The target is an archaeal HTH cro/C1-type domain-containing protein.

Target sequence: MSASNSEDATTLIRRSLERELGLLEMKKRLTQEQIKEFERQYGMDSTEFIKRFEAGKLGDSQDCFEWWGLLRGLGAIEKEIKKARAVLFS

Starting minibinder: SELEEILEEKLEEMREIEEEYLEKMKELDSSDDKYELFFEFIQEVLEIKRELQEELSEPAEGSPEAEEEAKKKRKPFMRIIRELLIRAYRQVEQ

Co-folded model of the target and the binder:
């Protein structure tokens, strides 16, 4: 085992964060694919959809509620990715 | 009425789930954990919404007036679900 405690700890922490970033990127990609399918199916971009849904201007189908949930979850994933990248690459 | 009783029962279930969500959310420090709790909460609410639609599958299929009346009774419930989900998202945003 290496005698360099500081380098070993820094390397371990960096690898762990890189792994978590990779998982977040995968979650983002899957979420985006599901969102694109809704956009294609309903012919509406998500920016317009969010405004209409939150204003109560859309129907009450299960799809509308699922679509909204994916969009808000995507925002949270993107915030976490930004935080992880800031730590890794600052 | 029977419809109103079903709606009130589902609203109570959603309030109970929301109370648990808010308590768990207060205990979380990690944004990733909050995100997962938020998605789990959404899925629970959507399952209750799905169950409601199944209980309201009416034998009165063939009457446009009965369909319109049922739709009118569901509107306040759907508004409550939407507002509940928006509130839940605000907890993740913090």
């Amino acid at each position: 085992m290496s005698a360099s405690n500081s380098e070993d700890a820094t390397t371990l922490i960096r690898r762990s964060l890189e792994r978590e970033l990779g998982l977040l990127e995968m979650k983002k990609r899957l979420t985006q694919e599901q969102i694109k399918e809704f956009e294609r199916q309903y012919g509406m971009d998500s920016t317009e959809f969010i405004k209409r849904f939150e204003a109560g201007k859309l129907g009450d189908s299960q799809d509308c509620f699922e679509w909204w949930g994916l969009l808000r979850g995507l925002g949270a994933i993107e915030k976490e990715i930004k935080k992880a990248r800031a730590v890794l690459f600052s | 009425s029977e419809l109103e009783e079903i709606l009130e029962e589902k609203l109570e279930e959603m309030r109970e789930i929301e109370e648990e969500y808010l308590e768990k959310m207060k205990e979380l420090d990690s944004s990733d954990d909050k995100y997962e709790l938020f998605f789990e909460f959404i899925q629970e609410v959507l399952e209750i919404k799905r169950e409601l639609q199944e209980e309201l599958s009416e034998p009165a299929e063939g009457s446009p007036e009965a369909e319109e009346e049922a739709k009118k009774k569901r509107k306040p419930f759907m508004r409550i679900i939407r507002e509940l989900l928006i509130r839940a998202y605000r907890q993740v945003e913090q």

Every structure and binding effect described here is computed, so however plausible it seems, it is a prediction and has not been measured.

The first variant, p.Lys75Tyr, ranks lower than the starting design, which stays as the parent sequence. Lys75, in the binder's third helix, only grazes the target's Asp60, and tyrosine finds no lasting partner. Binder Phe39 also loses touch with target Gly73. Removing a positive charge near an aspartate may account for some of the cost.

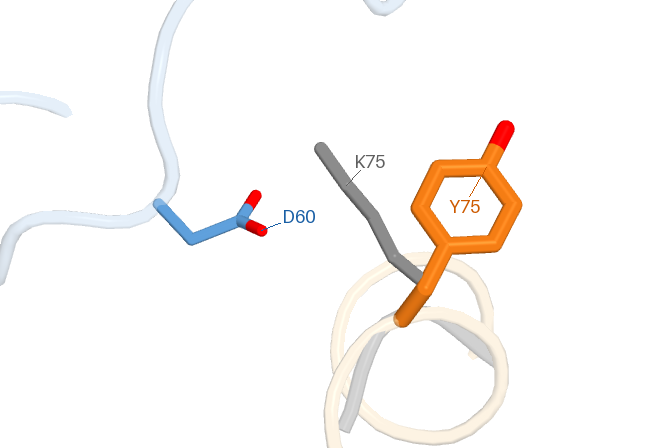
The p.Lys75Tyr edit near target Asp60, with the old side chain gray, the new one orange and the target's residues blue. Here and below, any dashes link polar atoms that lie close in one sampled model; some don't hold up in repeat predictions, and the text doesn't count them.

With p.Arg50Asn, in the binder's second helix, the modelled interface deteriorates. Asparagine hydrogen-bonds to the target's Gln62, which arginine only brushed. However, binder Leu46 loses its backbone hydrogen bond to that same glutamine and its contact with target Glu66, so the new bond looks like a poor trade.

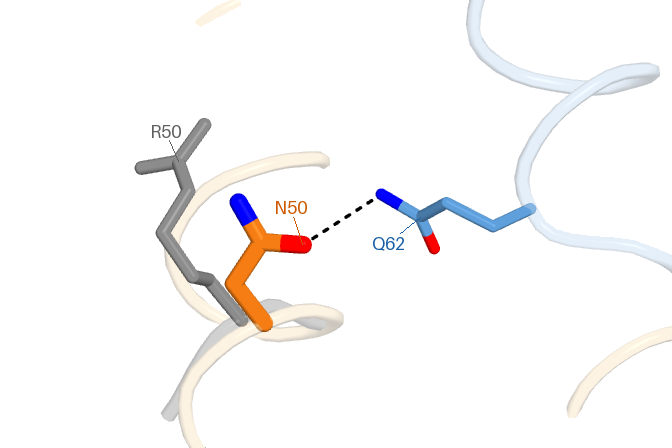
The p.Arg50Asn edit beside target Gln62, with the old binder laid onto the new pose.

The variant p.Arg82Asn ranks far lower. From the binder's third helix, Arg82 lies against the target's Phe53 and Gly56 and forms a salt bridge with Asp60. Asparagine is short and neutral, and probably cannot cover that ground. The calculation no longer places the binder reliably.

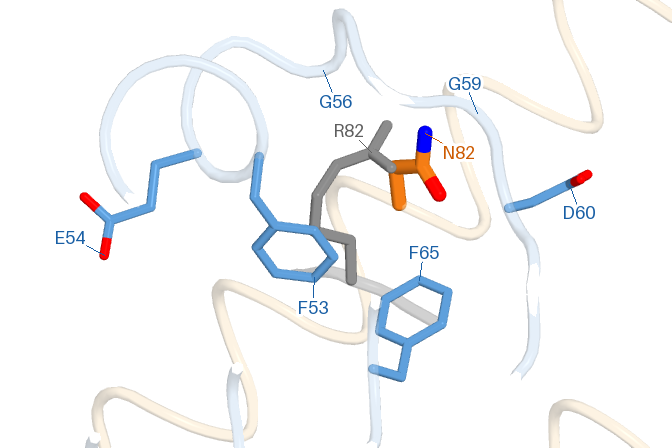
The p.Arg82Asn edit with target Phe53, Gly56, Asp60 and Phe65.

A turn further along the helix, p.Ile86Glu is strongly disfavored by the calculation. The binder's Ile86 rests against target Glu54, and no dependable complex emerges once it is replaced. Setting one carboxylate beside another while giving up a hydrophobic side chain is a likely cause.

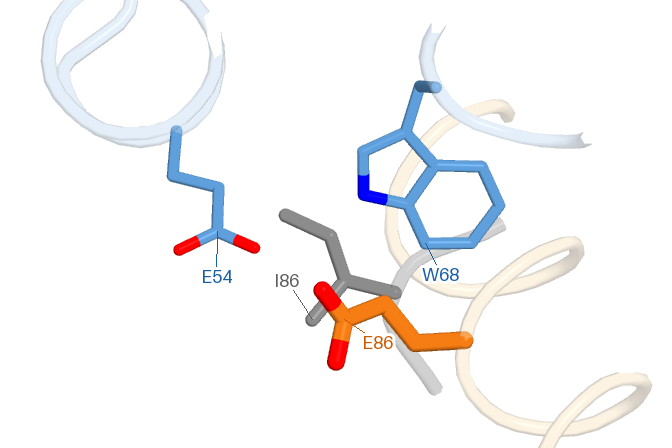
The p.Ile86Glu edit with target Glu54 and Trp68.

The edit p.Arg82Lys makes a much poorer predicted binder, again with an uncertain position on the target. Lysine keeps the charge that pairs with target Asp60, so charge alone appears insufficient. Arginine reaches further, and its flat guanidinium group may fit the surface around target Phe53 and Gly56 as an amine cannot.

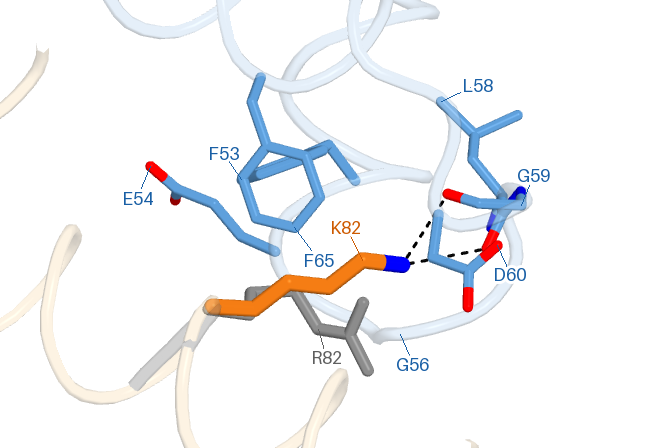
The p.Arg82Lys edit with target Phe53, Gly56, Asp60 and Phe65.

Next, p.Tyr89Gln is predicted to diminish binding. Near the end of the binder's third helix, Tyr89 leans on the target's Trp68 and Arg72, and glutamine still reaches both. The difference may lie in the quality of the contact, since an aromatic ring offers tryptophan and arginine a broader face than an amide does.

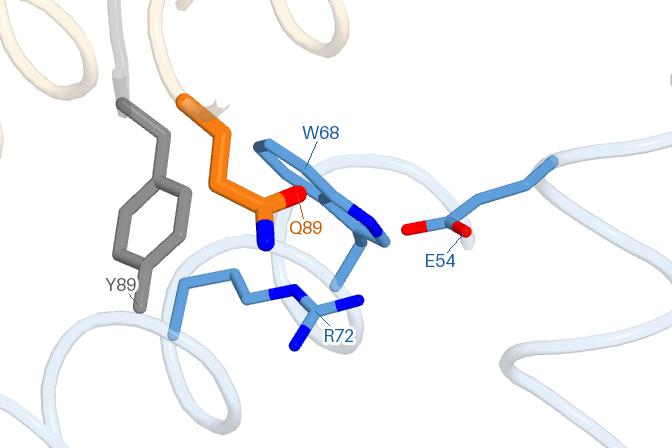
The p.Tyr89Gln edit with target Glu54, Trp68 and Arg72.

The variant p.Glu36Met ranks higher and becomes the parent sequence. Neither glutamate nor methionine at this spot in the binder's second helix holds a consistent contact with the target, so the contacts do not explain the gain.

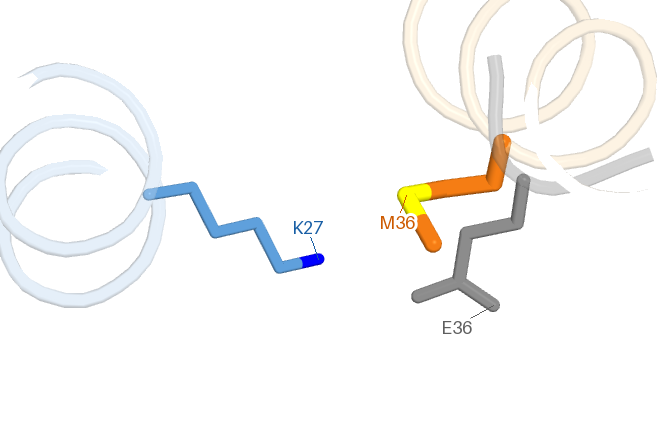
The p.Glu36Met edit near target Lys27.

On this new parent, p.Arg82Glu ranks far lower. The binder's arginine now touches target Phe65 as well as Phe53 and Gly56, and it still pairs with Asp60. Glutamate would bring a like charge toward that aspartate, and the model settles on no trustworthy arrangement. Because lysine and asparagine also fare badly, losing arginine's shape probably matters along with the charge reversal.

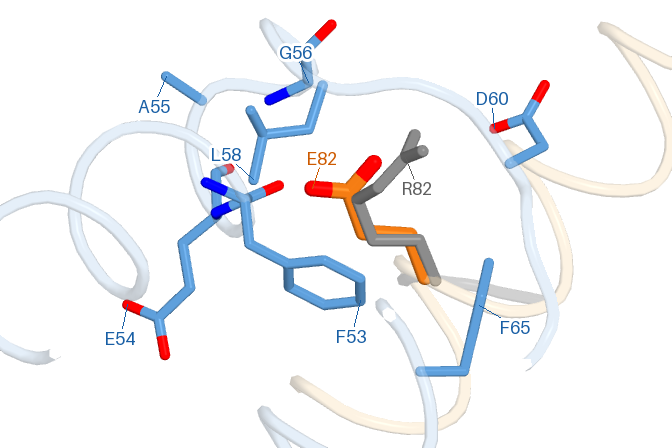
The p.Arg82Glu edit with target Phe53, Gly56, Asp60 and Phe65, the variant laid onto the earlier design's pose.

When p.Tyr35Phe, p.Arg50Gln and p.Leu85Gln are combined, the modelled interface deteriorates sharply, leaving the binder's placement in doubt. In the parent, Tyr35 touches target Ala76, Arg50 forms a salt bridge with target Glu66, and Leu85 sits against target Phe65 and Trp68. A polar amide beside those aromatic rings is a plausible liability, but the edits cannot be judged separately.

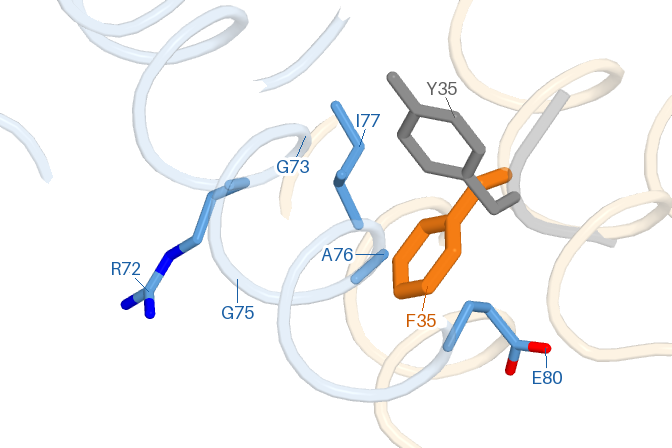
The p.Tyr35Phe edit with target Arg72, Gly73, Ala76 and Glu80, the variant laid onto the earlier design's pose.

The loop edit p.Ser30Asp is predicted to boost binding, and it joins Met36 in the parent sequence. The binder's serine has no regular partner, whereas Asp30 makes a backbone hydrogen bond with the target's Lys83. Binder Phe38 slips away from target Trp68, but a negative charge near the lysine may help to outweigh that.

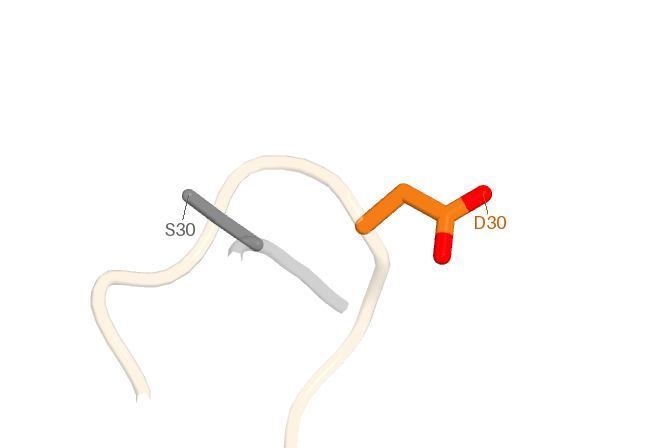
The p.Ser30Asp edit, with the old binder laid onto the new pose and no target residue close enough to be drawn.

The combination of p.Lys49Val, p.Arg50Gln and p.Leu85Met is a poorer predicted binder. Lys49, in the binder's second helix, hydrogen-bonds to the target's Gln62 and the backbone of Asp60, and also lies against Phe65. Valine retains only a contact with Gln62. Binder Gln50 settles against that glutamine too, and Met85 keeps leucine's aromatic partners. Nearby contacts shuffle, and binder Leu46 loses its backbone bond to Gln62. The missing hydrogen bonds could explain the drop, though no edit is isolated.

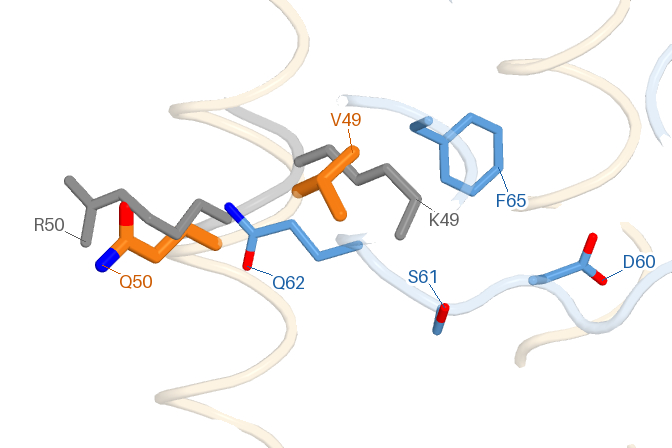
The p.Lys49Val and p.Arg50Gln edits with target Asp60, Ser61, Gln62 and Phe65.

With p.Arg79Lys, the ranking is essentially unchanged, and the parent keeps its arginine. Neither side chain at this third-helix position engages the target steadily. Binder Arg82 picks up a hydrogen bond to the backbone of target Phe53, without a clear benefit.

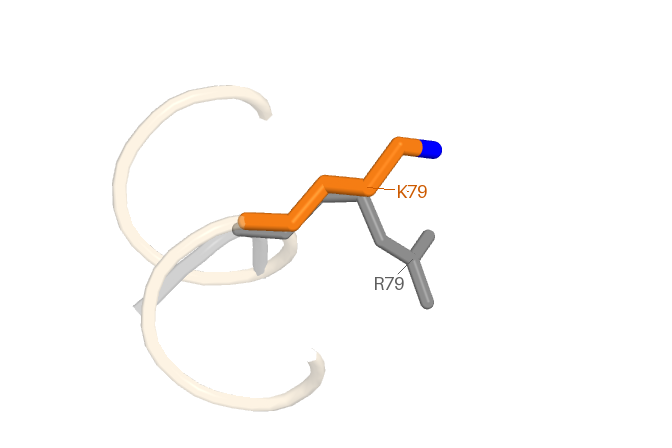
The p.Arg79Lys edit, with no target residue close enough to be drawn.

The single edit p.Lys49Gln is disfavored by the calculation. Glutamine preserves the hydrogen bond to target Gln62 and the contact with Phe65, but not the bond to the backbone of Asp60. Binder Leu46 also loses its backbone bond to Gln62. Added contacts from binder Phe38, Met78 and Arg82 apparently fail to compensate in this setting.

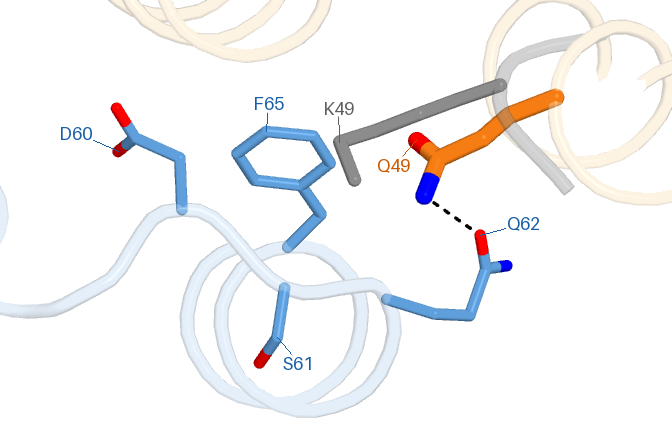
The p.Lys49Gln edit with target Asp60, Ser61, Gln62 and Phe65.

A variant carrying p.Lys49Asn, p.Gln53Ala and p.Arg82Val ranks far lower and cannot be positioned with confidence. It shortens the binder side chains that bond to target Asp60 and Gln62, along with Gln53, which only skims Gln62. The earlier single replacements of Arg82 suggest that valine there could be enough to cause this, though the other edits may contribute.

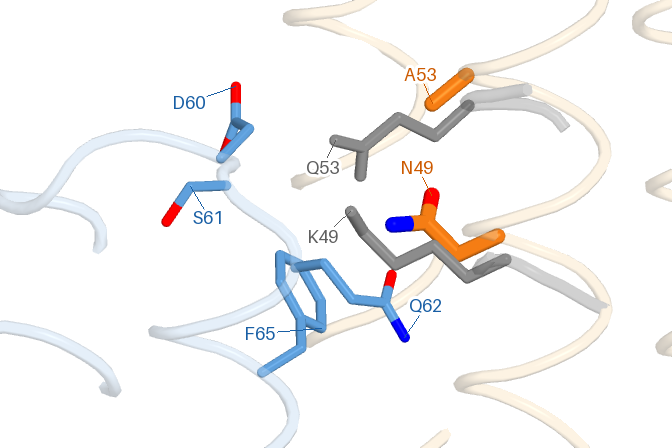
The p.Lys49Asn and p.Gln53Ala edits with target Asp60, Gln62 and Phe65, the variant laid onto the earlier design's pose.

Together, p.Phe39Leu, p.Ile42Asn and p.Lys49Arg are predicted to diminish binding greatly. Arginine reproduces the contacts of binder Lys49, which directs suspicion to the other second-helix edits. Phe39 lies against the target's Lys27 and Gly73, whereas leucine touches Ala76 instead. Ile42 rests on target Trp68, whereas asparagine hardly reaches it or Gly69. Glycines leave room on a helix surface, and bulky nonpolar side chains probably fill it better.

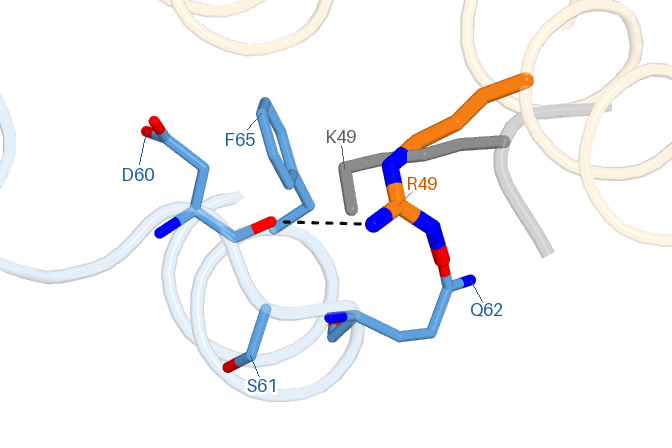
The p.Lys49Arg edit with target Asp60, Ser61, Gln62 and Phe65.

The set p.Lys49Leu, p.Arg50Phe and p.Tyr89Phe gives a much poorer predicted binder. Leu49 stays against target Phe65 but cannot make lysine's hydrogen bonds to Asp60 and Gln62. Binder Phe50 has only a glancing contact with Gln62, and Phe89 keeps tyrosine's contacts with target Trp68 and Arg72. Binder Phe38 and Met78 gain aromatic partners, yet the extra hydrophobic contact seems a weak substitute for the polar bonds. The blame cannot be assigned to one edit.

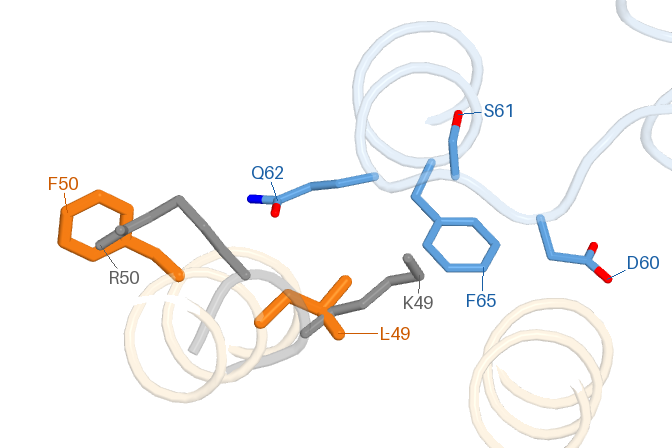
The p.Lys49Leu and p.Arg50Phe edits with target Asp60, Ser61, Gln62 and Phe65.

With p.Leu46Asn, p.Lys49Gln and p.Ile81Asn, the modelled interface improves, and all three edits enter the parent sequence. Binder Asn46 hydrogen-bonds to target Gln62, replacing leucine's backbone bond, and still touches Phe65 and Glu66. Gln49 also bonds to Gln62 but gives up the Asp60 backbone, while Asn81 keeps isoleucine's contact with Phe65. Further away, binder Asp30 and Asp33 form salt bridges with target Lys83, and binder Asp32 meets target Lys79. Binder Phe38, Phe39 and Arg82 lose contact with target Arg72, Lys27 and Gly56, respectively.

Since p.Lys49Gln ranks lower alone, its companions evidently matter. Asn46 may secure Gln62 where Leu46 lets go, but no variant separates its effect from that of Asn81.

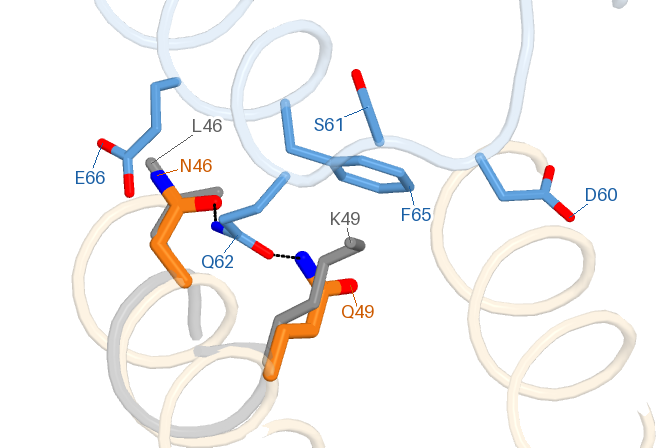
The p.Leu46Asn and p.Lys49Gln edits with target Asp60, Gln62, Phe65 and Glu66.

The edit p.Asn46Lys is heavily disfavored by the calculation, which finds no convincing fit. The binder's Asn46 sits among target Gln62, Phe65 and Glu66. Although the glutamate might seem to invite a positive charge, this site has accommodated the more compact leucine and asparagine, and lysine may be too long or too costly to bury.

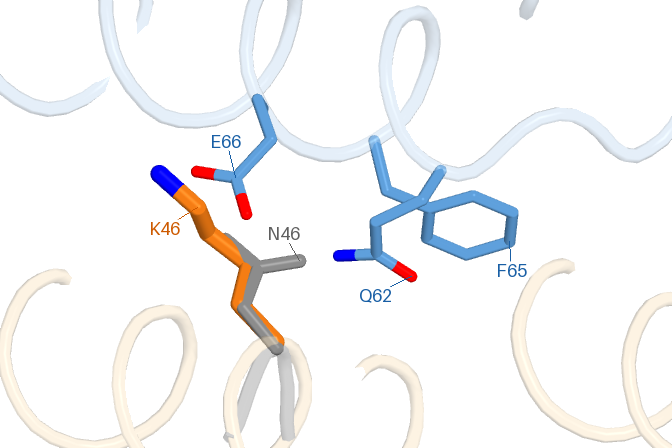
The p.Asn46Lys edit with target Gln62, Phe65 and Glu66, the variant laid onto the earlier design's pose.

The variant p.Met78Lys ranks far lower, with no reliable model of the complex. In the binder's third helix, Met78 lies against target Asp60 and Phe65. Lysine could in principle pair with the aspartate, but the result suggests that a neutral, flexible side chain is better company for the phenyl ring.

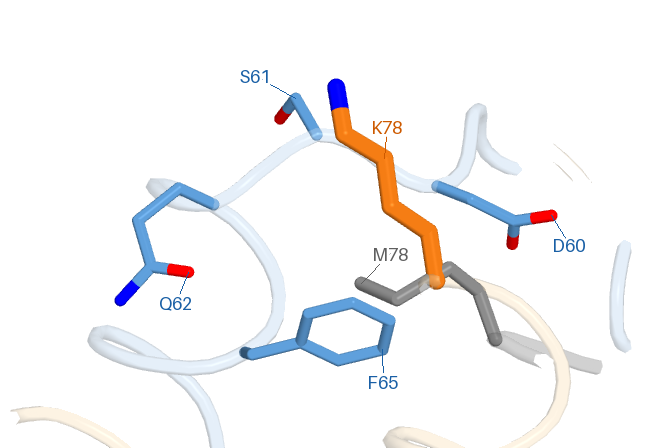
The p.Met78Lys edit with target Asp60, Ser61, Gln62 and Phe65.

The best design overall therefore carries p.Ser30Asp, p.Glu36Met, p.Leu46Asn, p.Lys49Gln and p.Ile81Asn. It ranks far higher than the starting design, and its interface is predicted with confidence.

Final minibinder: SELEEILEEKLEEMREIEEEYLEKMKELDDSDDKYMLFFEFIQEVNEIQRELQEELSEPAEGSPEAEEEAKKKRKPFMRINRELLIRAYRQVEQ

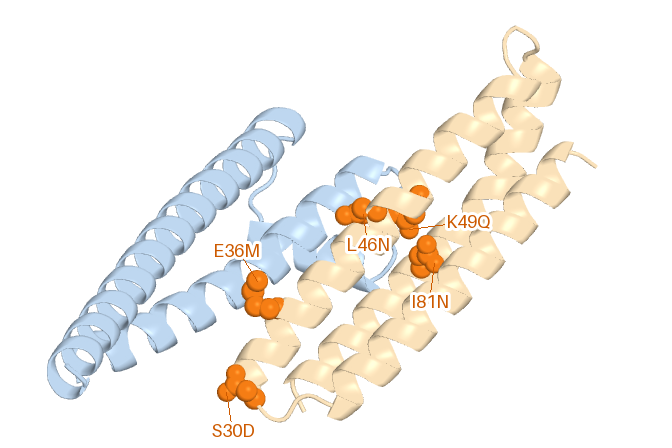
The whole final complex, with the target pale blue, the binder pale orange and the side chains that differ from the start shown as orange spheres.

The predictions favor a binder whose second and third helices cover the target's Phe65, Trp68 and the open surface at Gly69 and Gly73 with mostly nonpolar side chains. Binder Phe38, Phe39, Ile42, Met78, Leu85 and Tyr89 do this in the final model, with Ile86 against target Glu54. The direct evidence supports methionine over lysine at 78, isoleucine over glutamate at 86 and tyrosine over glutamine at 89. Support for Phe39, Ile42 and Leu85 comes only from combined edits, and Asn81 shows that an amide can be tolerated beside target Phe65.

At binder position 82, the calculation prefers arginine to everything tried, even lysine. In the final model it lies against target Phe53 and Phe65 without the earlier salt bridge to Asp60, which again suggests that its shape matters.

Around target Gln62, the favored side chains can make hydrogen bonds: Lys49 alongside Leu46 in the binder or, better, Asn46 and Gln49 together with Asn81. Binder Arg50 ends up paired with target Glu66 and is worth keeping. At the other end of the interface, binder Asp30 and Asp33 complement target Lys83, although Asp33 also lies near the like-charged Glu80. Binder Tyr35 and Met36 finish against target Ala76, with the methionine touching Glu80 as well.

The changes to avoid, on these predictions, are replacing the binder's Arg82, placing lysine at 46 or 78, adding an acid at 86 and giving up the aromatic ring at 89. Variants with a nonpolar residue at 49 also rank lower, though always in company with other edits.